# Changes to a minibinder against a Chromatiaceae helix-turn-helix protein

The binder covers a surface of a helix-turn-helix protein from Chromatiaceae that runs from the start of its first helix to a short, polar helix further along the chain and the loop that follows. This surface mixes small nonpolar patches with serines, amides and several basic side chains. All structures and binding outcomes below are model predictions, and none has been measured experimentally.

Target sequence: MEPEFASLTRRIGSRLRAERQRRGWSLSDLSARTADQLSKSRISNYEQGIRRMGLEAAHQIAAALETVSPAWLLMLEEYNPLTDDELRLIQGFRAMNEARQRQLLDMVEIPEQQDTSSEPVTTT

Starting binder, 86 residues: SKEFDKLMAQLKKDFEAFIEEAKKKGGIVTMKQFKDFMKPHAKKFGVDEFVDSFTGDDEEFDLKDVREMFKGMLDYITEYEEARNQ

The predicted pose of the binder on its target:
């Protein structure tokens, strides 16, 4: 029977691998995105569940992934914040210039619901 | 235990032979080659299904990387044995 710590470590590793693979990154690509602070083999060891991911590595990897927190990566949060379509949308949005970003936002704008209200006006 | 220590010593010795063989072949080891090396040893520790779960058989590693992977396996086996013997 596999110990509980090994099961959690493998699940964290699976989470990391999925995030790397859906971005289309090799192990070397992710290593480079950590400014080579984590080697290809170290990342492989995390993904395979061979090595526990510590807090420092979780921060380095989350920073490289850009859309997940270290807490989520370490299974301290239940939900992946993004679907594949949402990840694609965010990556595309971030690659656009400001004018294109505005254009996209206008396409998805939801009308703001407002109640009539009176607010104090700063006197001049 | 004495049996665990004996198996660990043999694993470490065999790993050094594996590394020397890999040096002769250009110093690159695939995940499949690493798994093939580890599997018979892992079976003696009861962790062969874990080794079987490794993906990316065609991924290539230099010898520095392979030593890091091996160290990770030694740590895993030790922790697995400690958890079973509590």
């Amino acid at each position: 029977m596999e110990p509980e710590f090994a099961s959690l470590t493998r699940r964290i590793g699976s989470r990391l691998r999925a995030e790397r693979q859906r971005r289309g990154w090799s192990l070397s690509d992710l290593s480079a995105r950590t400014a080579d602070q984590l080697s290809k083999s170290r990342i492989s060891n995390y993904e395979q569940g061979i090595r526990r991911m510590g807090l420092e590595a979780a921060h380095q990897i989350a920073a490289a992934l850009e859309t997940v927190s270290p807490a989520w990566l370490l299974m301290l949060e239940e939900y992946n914040p993004l679907t594949d379509d949402e990840l694609r949308l965010i990556q595309g949005f971030r690659a656009m210039n400001e004018a294109r970003q505005r254009q996209l936002l206008d396409m998805v704008e939801i009308p703001e619901q407002q109640d009539t209200s009176s607010e104090p006006v700063t006197t001049t | 235990s004495k049996e665990f220590d004996k198996l660990m010593a043999q694993l470490k010795k065999d790993f050094e032979a594996f590394i020397e063989e890999a040096k002769k072949k250009g110093g690159i080891v695939t995940m499949k080659q690493f798994k093939d090396f580890m599997k018979p040893h892992a079976k003696k520790f009861g962790v062969d299904e874990f080794v079987d779960s490794f993906t990316g058989d065609d991924e290539e590693f230099d010898l520095k990387d392979v030593r890091e992977m091996f160290k990770g396996m030694l740590d895993y086996i030790t922790e697995y044995e400690e958890a079973r013997n509590q």

Each candidate is made from the running best, initially the starting binder, and is compared with it. All changes are to binder residues.

## 1. Candidate F54->L, E60->Q, E79->I

After these changes, the binder is predicted to bind more loosely. In the starting design, loop residue F54 rests on target Q48 and I50, and the backbone of strand residue E60 hydrogen-bonds to target K40. E79, in helix 4, lies against target F5 and forms a salt bridge with target R52.

The candidate cannot be placed reliably, so its contacts are unknown. Leucine offers less flat surface than phenylalanine and isoleucine cannot form a salt bridge, but the effects are not separable.

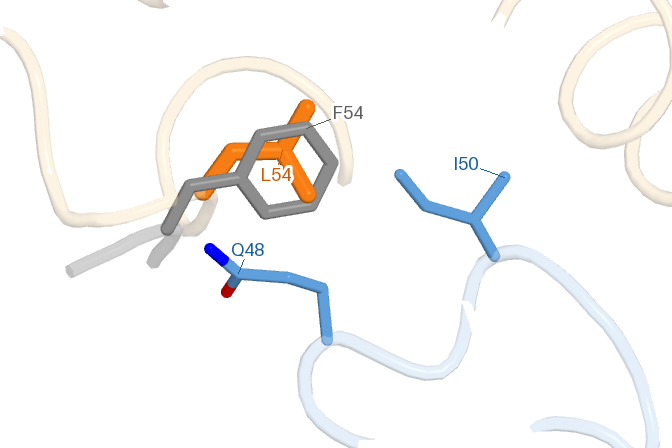
F54->L beside target Q48 and I50, with the old side chain in gray, the new one in orange and target residues in blue. Dashes in these pictures mark polar contacts in a single prediction; the text goes by what most predictions agree on, which may be fewer bonds.

## 2. Candidate E59->R, E68->R, Y76->M

Here the changes sharply lower predicted binding, and no dependable binding mode emerges. Binder E59, in a loop, had touched target L27, and Y76 in helix 4 had covered target A6. E68, in the same helix, had hydrogen-bonded to target S39 and S41 and paired with target R42. Bringing two arginines toward a basic surface plausibly causes repulsion, although the lost tyrosine ring may also matter.

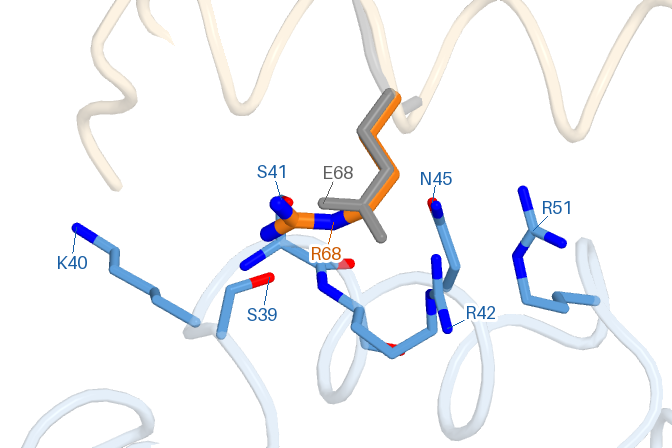
E68->R near target S39, S41 and R42, with the variant laid onto the earlier design's pose.

## 3. Candidate T55->W

For T55->W, the predicted outcome is essentially unchanged affinity. The backbone hydrogen bond from this loop position to target Q48 survives, and the tryptophan adds packing against target R17, E47 and Q48. Elsewhere, binder F61 leaves target S44, and binder E68 loses its hydrogen bond to target S41 and its packing on target R42. The gains and losses may cancel, and T55 stays.

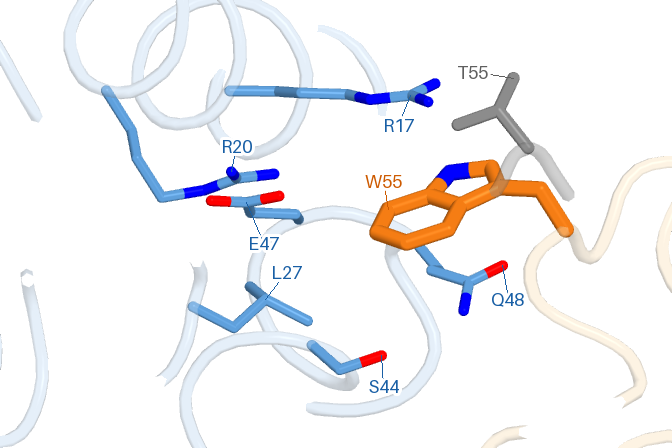
T55->W near target R17, E47 and Q48.

## 4. Candidate F50->A, F54->N, A83->G

Next to the running best, this variant is predicted to bind much worse. Binder F50, in helix 3, had spanned target R10, Q48, G49 and I50, with F54 covering Q48 and I50 alongside it. A83, near the end of helix 4, had met target P3. All three replacements remove nonpolar surface, which may be why the model finds no convincing complex.

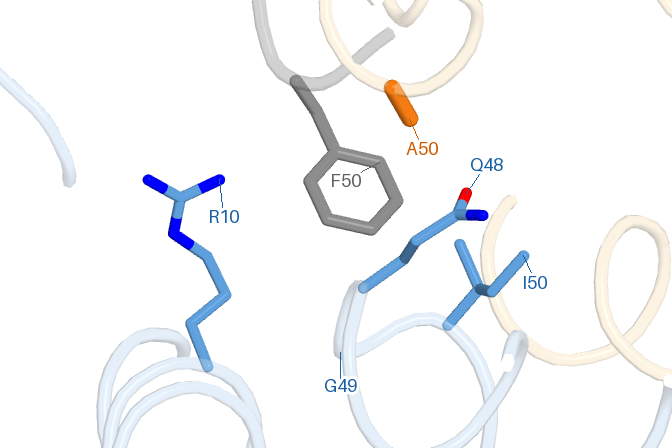
F50->A beside target R10, Q48, G49 and I50.

## 5. Candidate F54->S, T55->Q, D65->T

After these changes, the binder is expected to bind far more loosely, and its position on the target is uncertain. Serine is too small to cover target Q48 and I50 as F54 does. T55 had bonded to Q48 through its backbone, which glutamine could in principle still do, while D65 in helix 4 had hydrogen-bonded to target S41. Position 54 is a recurring suspect, though it has not been changed alone.

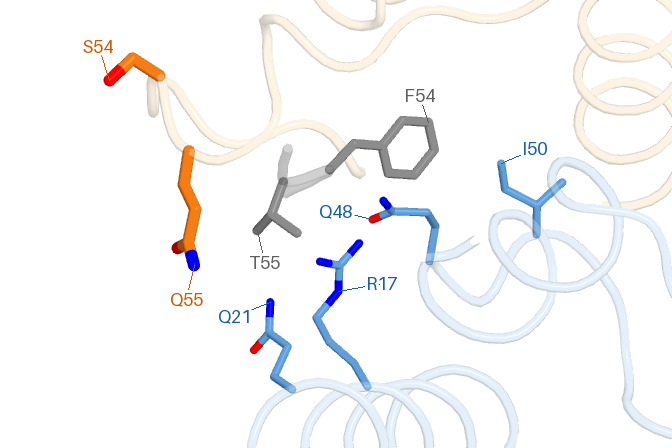
T55->Q and F54->S near target R17, Q48 and I50, with the variant laid onto the earlier design's pose.

## 6. Candidate G72->D

Here G72->D greatly raises predicted binding. The glycine in helix 4 had only grazed target I50 and R51. Aspartate packs against target N45 and R51, hydrogen-bonding to the former and forming a salt bridge with the latter. Binder M69 also comes to rest on N45.

As the only change, G72->D accounts for the gain. A short acidic side chain appears to fill an unused space beside a hydrogen-bond donor and a positive charge. This candidate becomes the running best.

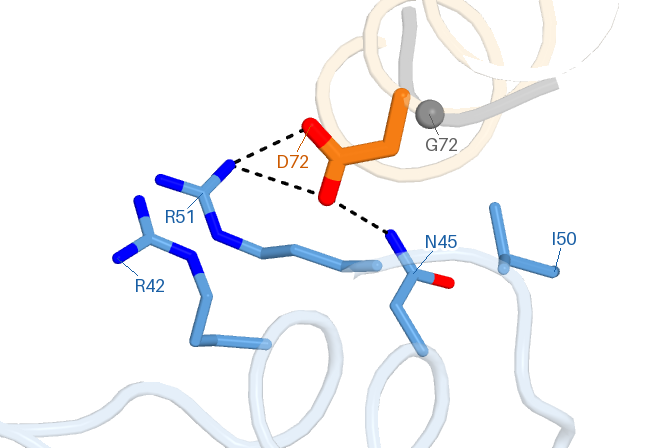
G72->D near target N45, I50 and R51.

## 7. Candidate S53->D, F54->Y, E68->N

For this set, the predicted outcome is a large loss of affinity, with no trustworthy placement. Binder S53, in helix 3, had only brushed target Q48. Tyrosine keeps the ring that F54 lays on target Q48 and I50, but adds a hydroxyl that may be hard to accommodate. Asparagine is shorter than E68 and lacks the charge that paired with target R42. Any of the three could be responsible.

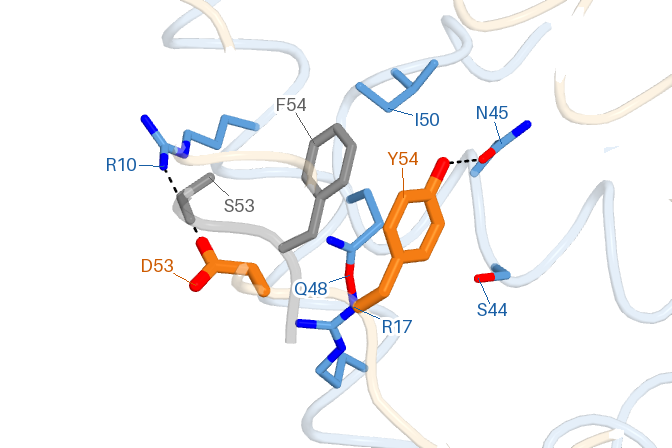
F54->Y and S53->D near target R10, Q48 and I50.

## 8. Candidate D65->E, E68->R, E79->D

Next to the running best, this variant is expected to bind worse. In helix 4, E65 still touches target S41 but lacks the hydrogen bond that aspartate made. R68 keeps a hydrogen bond to target S39, loses the one to S41, and puts a positive charge beside target R42 in place of a salt bridge. D79 preserves the contacts with target F5 and R52, so positions 65 and 68 are the likelier causes.

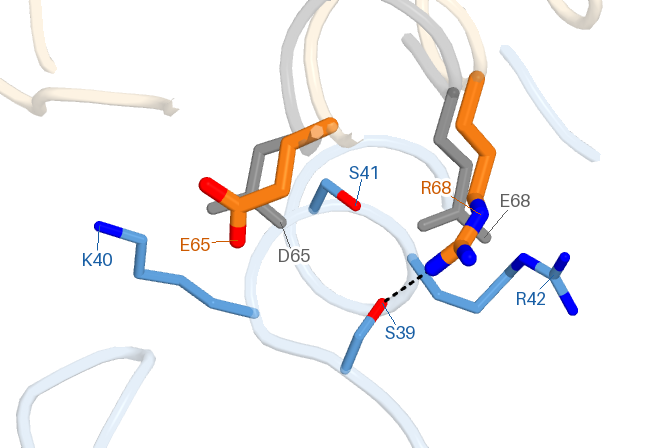
E68->R and D65->E near target S39, S41 and R42.

## 9. Candidate F50->L, F54->W, E60->K

After these changes, the binder is predicted to bind more tightly. L50 keeps contact with target R10 and G49 but gives up Q48 and I50. W54 still covers those two residues, and its indole can donate a hydrogen bond, which it makes to the backbone of Q48. K60 retains the backbone bond to target K40.

Binder M31 now reaches target Q48 and binder Y80 reaches target F5, although binder E49 comes near the like-charged target E2. The smaller leucine may make room for the tryptophan, but no change is isolated. All three are carried forward.

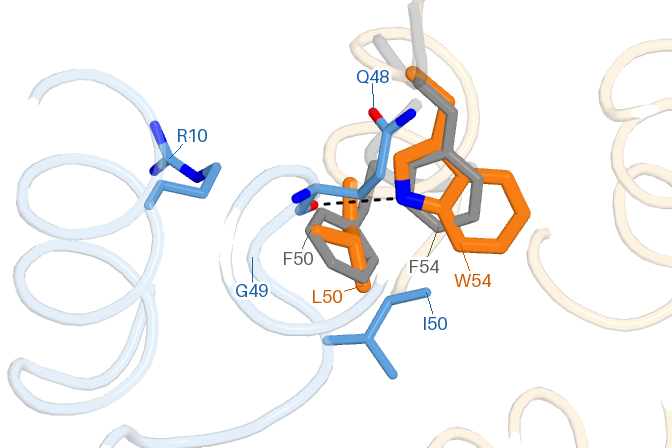
F50->L and F54->W beside target R10, Q48, G49 and I50.

## 10. Candidate M31->L, K60->R, D72->K

Here the changes steeply lower computed binding, leaving no well-defined complex. Binder M31, in helix 2, had touched target Q48, and K60 had bonded to target K40 through its backbone. Both replacements are conservative. D72->K, by contrast, reverses the charge that paired with target R51 beside N45, making it the most plausible cause.

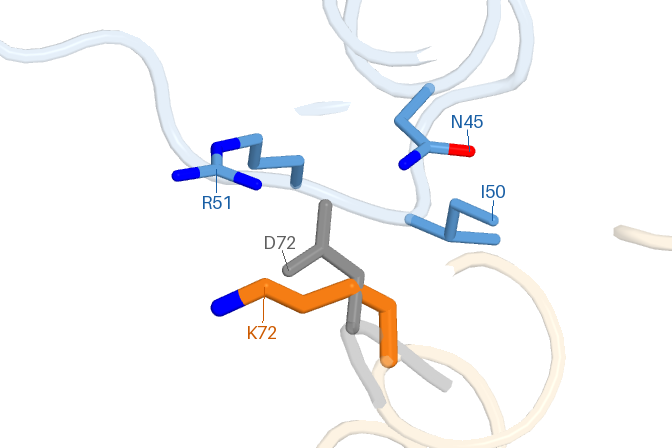
D72->K near target N45, I50 and R51.

## 11. Candidate M31->F, E68->Q, Y76->W

For this combination, the predicted outcome is a large drop in affinity. F31 still meets target Q48. W76 keeps the tyrosine's packing on target F5, A6 and I50 and adds a hydrogen bond to the backbone of target G49. Q68, however, loses the bonds to target S39 and S41 and the salt bridge with R42, and only skims the surface. This suggests that position 68 prefers an acid, although the two bulkier rings could also contribute.

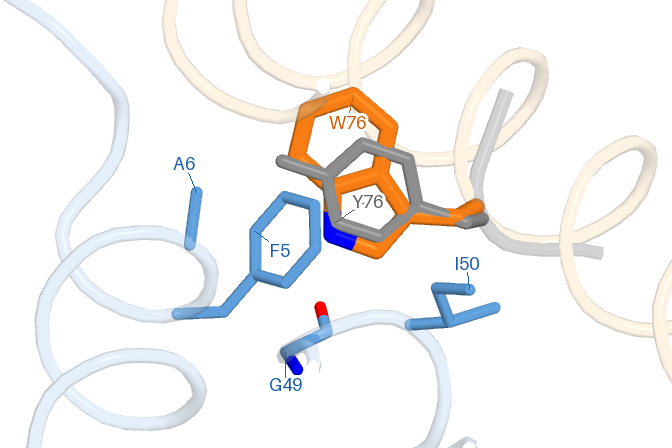
Y76->W near target F5, A6, G49 and I50.

## 12. Candidate I19->M, K71->P, T78->V

Next to the running best, this variant is predicted to bind better. Position 19 lies in helix 1 and positions 71 and 78 in helix 4, and none contacts the target consistently, before or after.

Binder D65 and M69 gain backbone hydrogen bonds to target S41 and N45, respectively, and binder Y80 reaches target E2. Packing is lost between binder E59 and target K40 and between D65 and S41, as is the hydrogen bond from binder E68 to S41. Proline may reshape helix 4, but the contacts do not clearly explain the gain. All three changes join the running best.

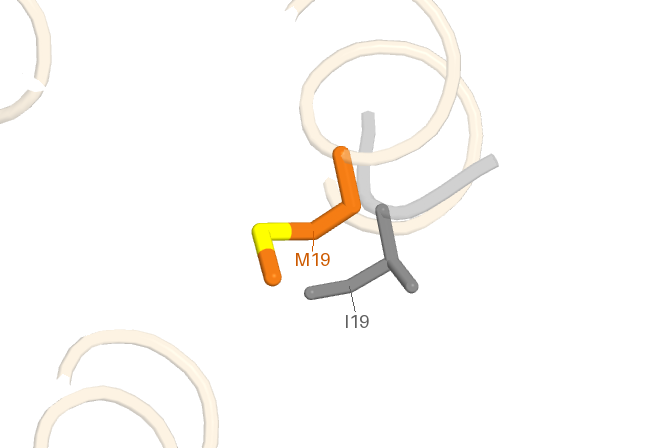
I19->M, with no target residue close enough to be drawn.

## 13. Candidate F61->M, D72->N, E79->L

After these changes, the binder is expected to bind much more loosely. Strand residue F61 had packed on target L27, K40 and S44, whereas methionine makes no lasting contact. N72 hydrogen-bonds to target R51 but loses both the salt bridge and its hold on N45. L79 lies against target F5 and R52 without a charge pairing.

Binder M69 gains contact with target I50, but binder E59 leaves target L27, and the backbone bonds from binder K60 and D65 disappear. The ring at 61 may steady this whole region, though its loss cannot be separated from the removal of two acids.

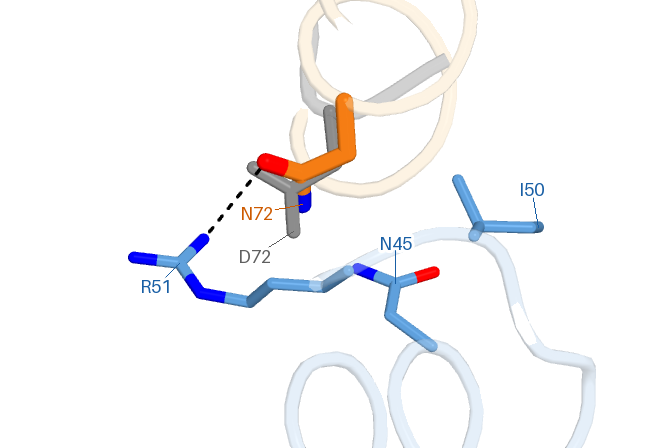
D72->N near target N45, I50 and R51.

## 14. Candidate D48->E, E79->A, E82->A

Here the changes keep predicted binding about steady. Binder positions 48, in helix 3, and 82, in helix 4, have no persistent target contact in either form. A79 still touches target F5 but forms no salt bridge with R52. That bridge therefore seems dispensable, which points to the accompanying changes as the likelier causes in candidates 1 and 13. The running best is retained.

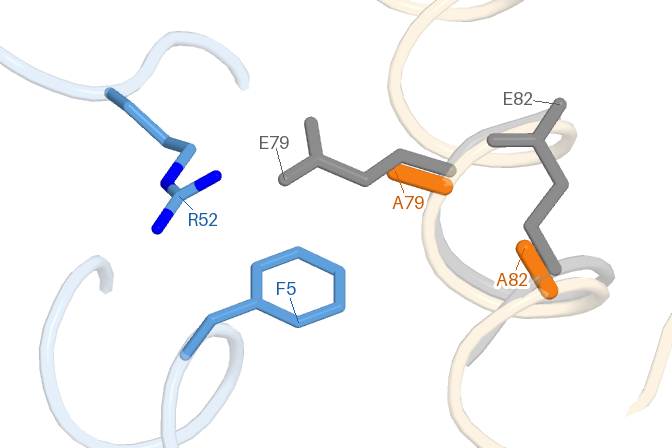
E79->A and E82->A near target F5 and R52.

## 15. Candidate D52->N

For D52->N, the predicted outcome is little or no change in affinity. Neither side chain at this helix 3 position engages the target steadily, so its charge probably matters little. Binder E59 regains contact with target K40 while binder D72 loses its packing on target N45. The change is not kept.

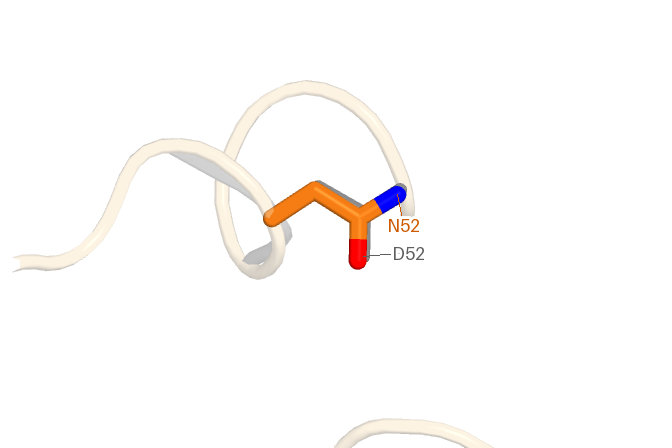
D52->N, with no target residue close enough to be drawn.

## 16. Candidate L50->H, K60->T, M69->S

Next to the running best, this variant is expected to bind worse. H50 touches target G49 but no longer R10, and T60 keeps the backbone bond to target K40. S69 retains the backbone bond to target N45 and adds another hydrogen bond there, but gives up methionine's packing on S41 and N45.

Binder D65 trades its hydrogen bonds to target S41 for packing, while binder E68 regains a bond to that serine. The reduced nonpolar contact at 50 and 69 may outweigh the new polar contacts. None of the changes is adopted.

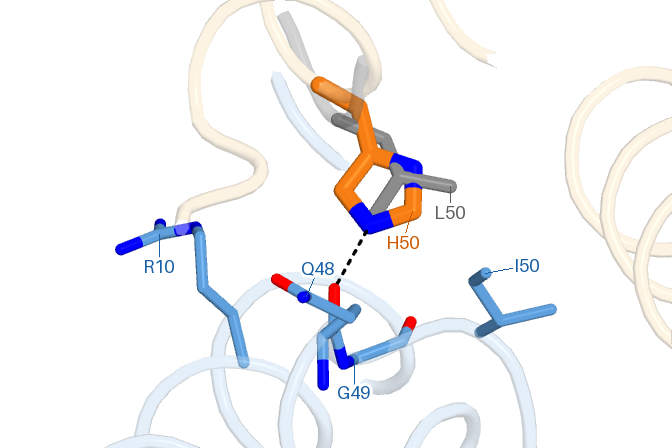
L50->H near target R10, Q48, G49 and I50.

## The best design

Candidate 12 is the best overall and is predicted to bind far better than the starting design. It carries I19->M, F50->L, F54->W, E60->K, K71->P, G72->D and T78->V.

Final sequence: SKEFDKLMAQLKKDFEAFMEEAKKKGGIVTMKQFKDFMKPHAKKFGVDELVDSWTGDDEKFDLKDVREMFPDMLDYIVEYEEARNQ

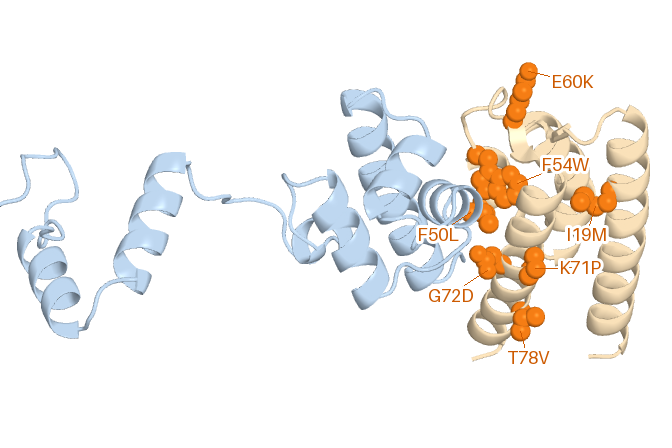
The whole final complex, with the target in pale blue, the binder in pale orange and the side chains that differ from the start as orange spheres.

## What this target wants from a binder

The predictions most clearly favor aspartate at binder position 72, facing target N45 and R51. They also favor keeping D65 and E68 along target S39 and S41. Candidates that neutralize or reverse the charge at 68 or 72 all fare worse, though always with other changes present.

Around these polar contacts, the predictions favor nonpolar cover: W54 over target Q48 and I50, paired with L50 against R10 and G49; F61 against L27, K40 and S44; and M69 against S41 and N45. Binder Y76, Y80 and A83 cover the start of the target chain, around P3, F5 and A6, and are retained throughout. Small or polar replacements at 50, 54 and 69, and loss of the ring at 61, are best avoided.

Positions 55 and 60 hydrogen-bond through the backbone and appear more tolerant, as does position 79 despite its salt bridge. Added contacts do not always improve predicted binding, while changes away from the contact surface, as with M19, P71 and V78 together, sometimes do.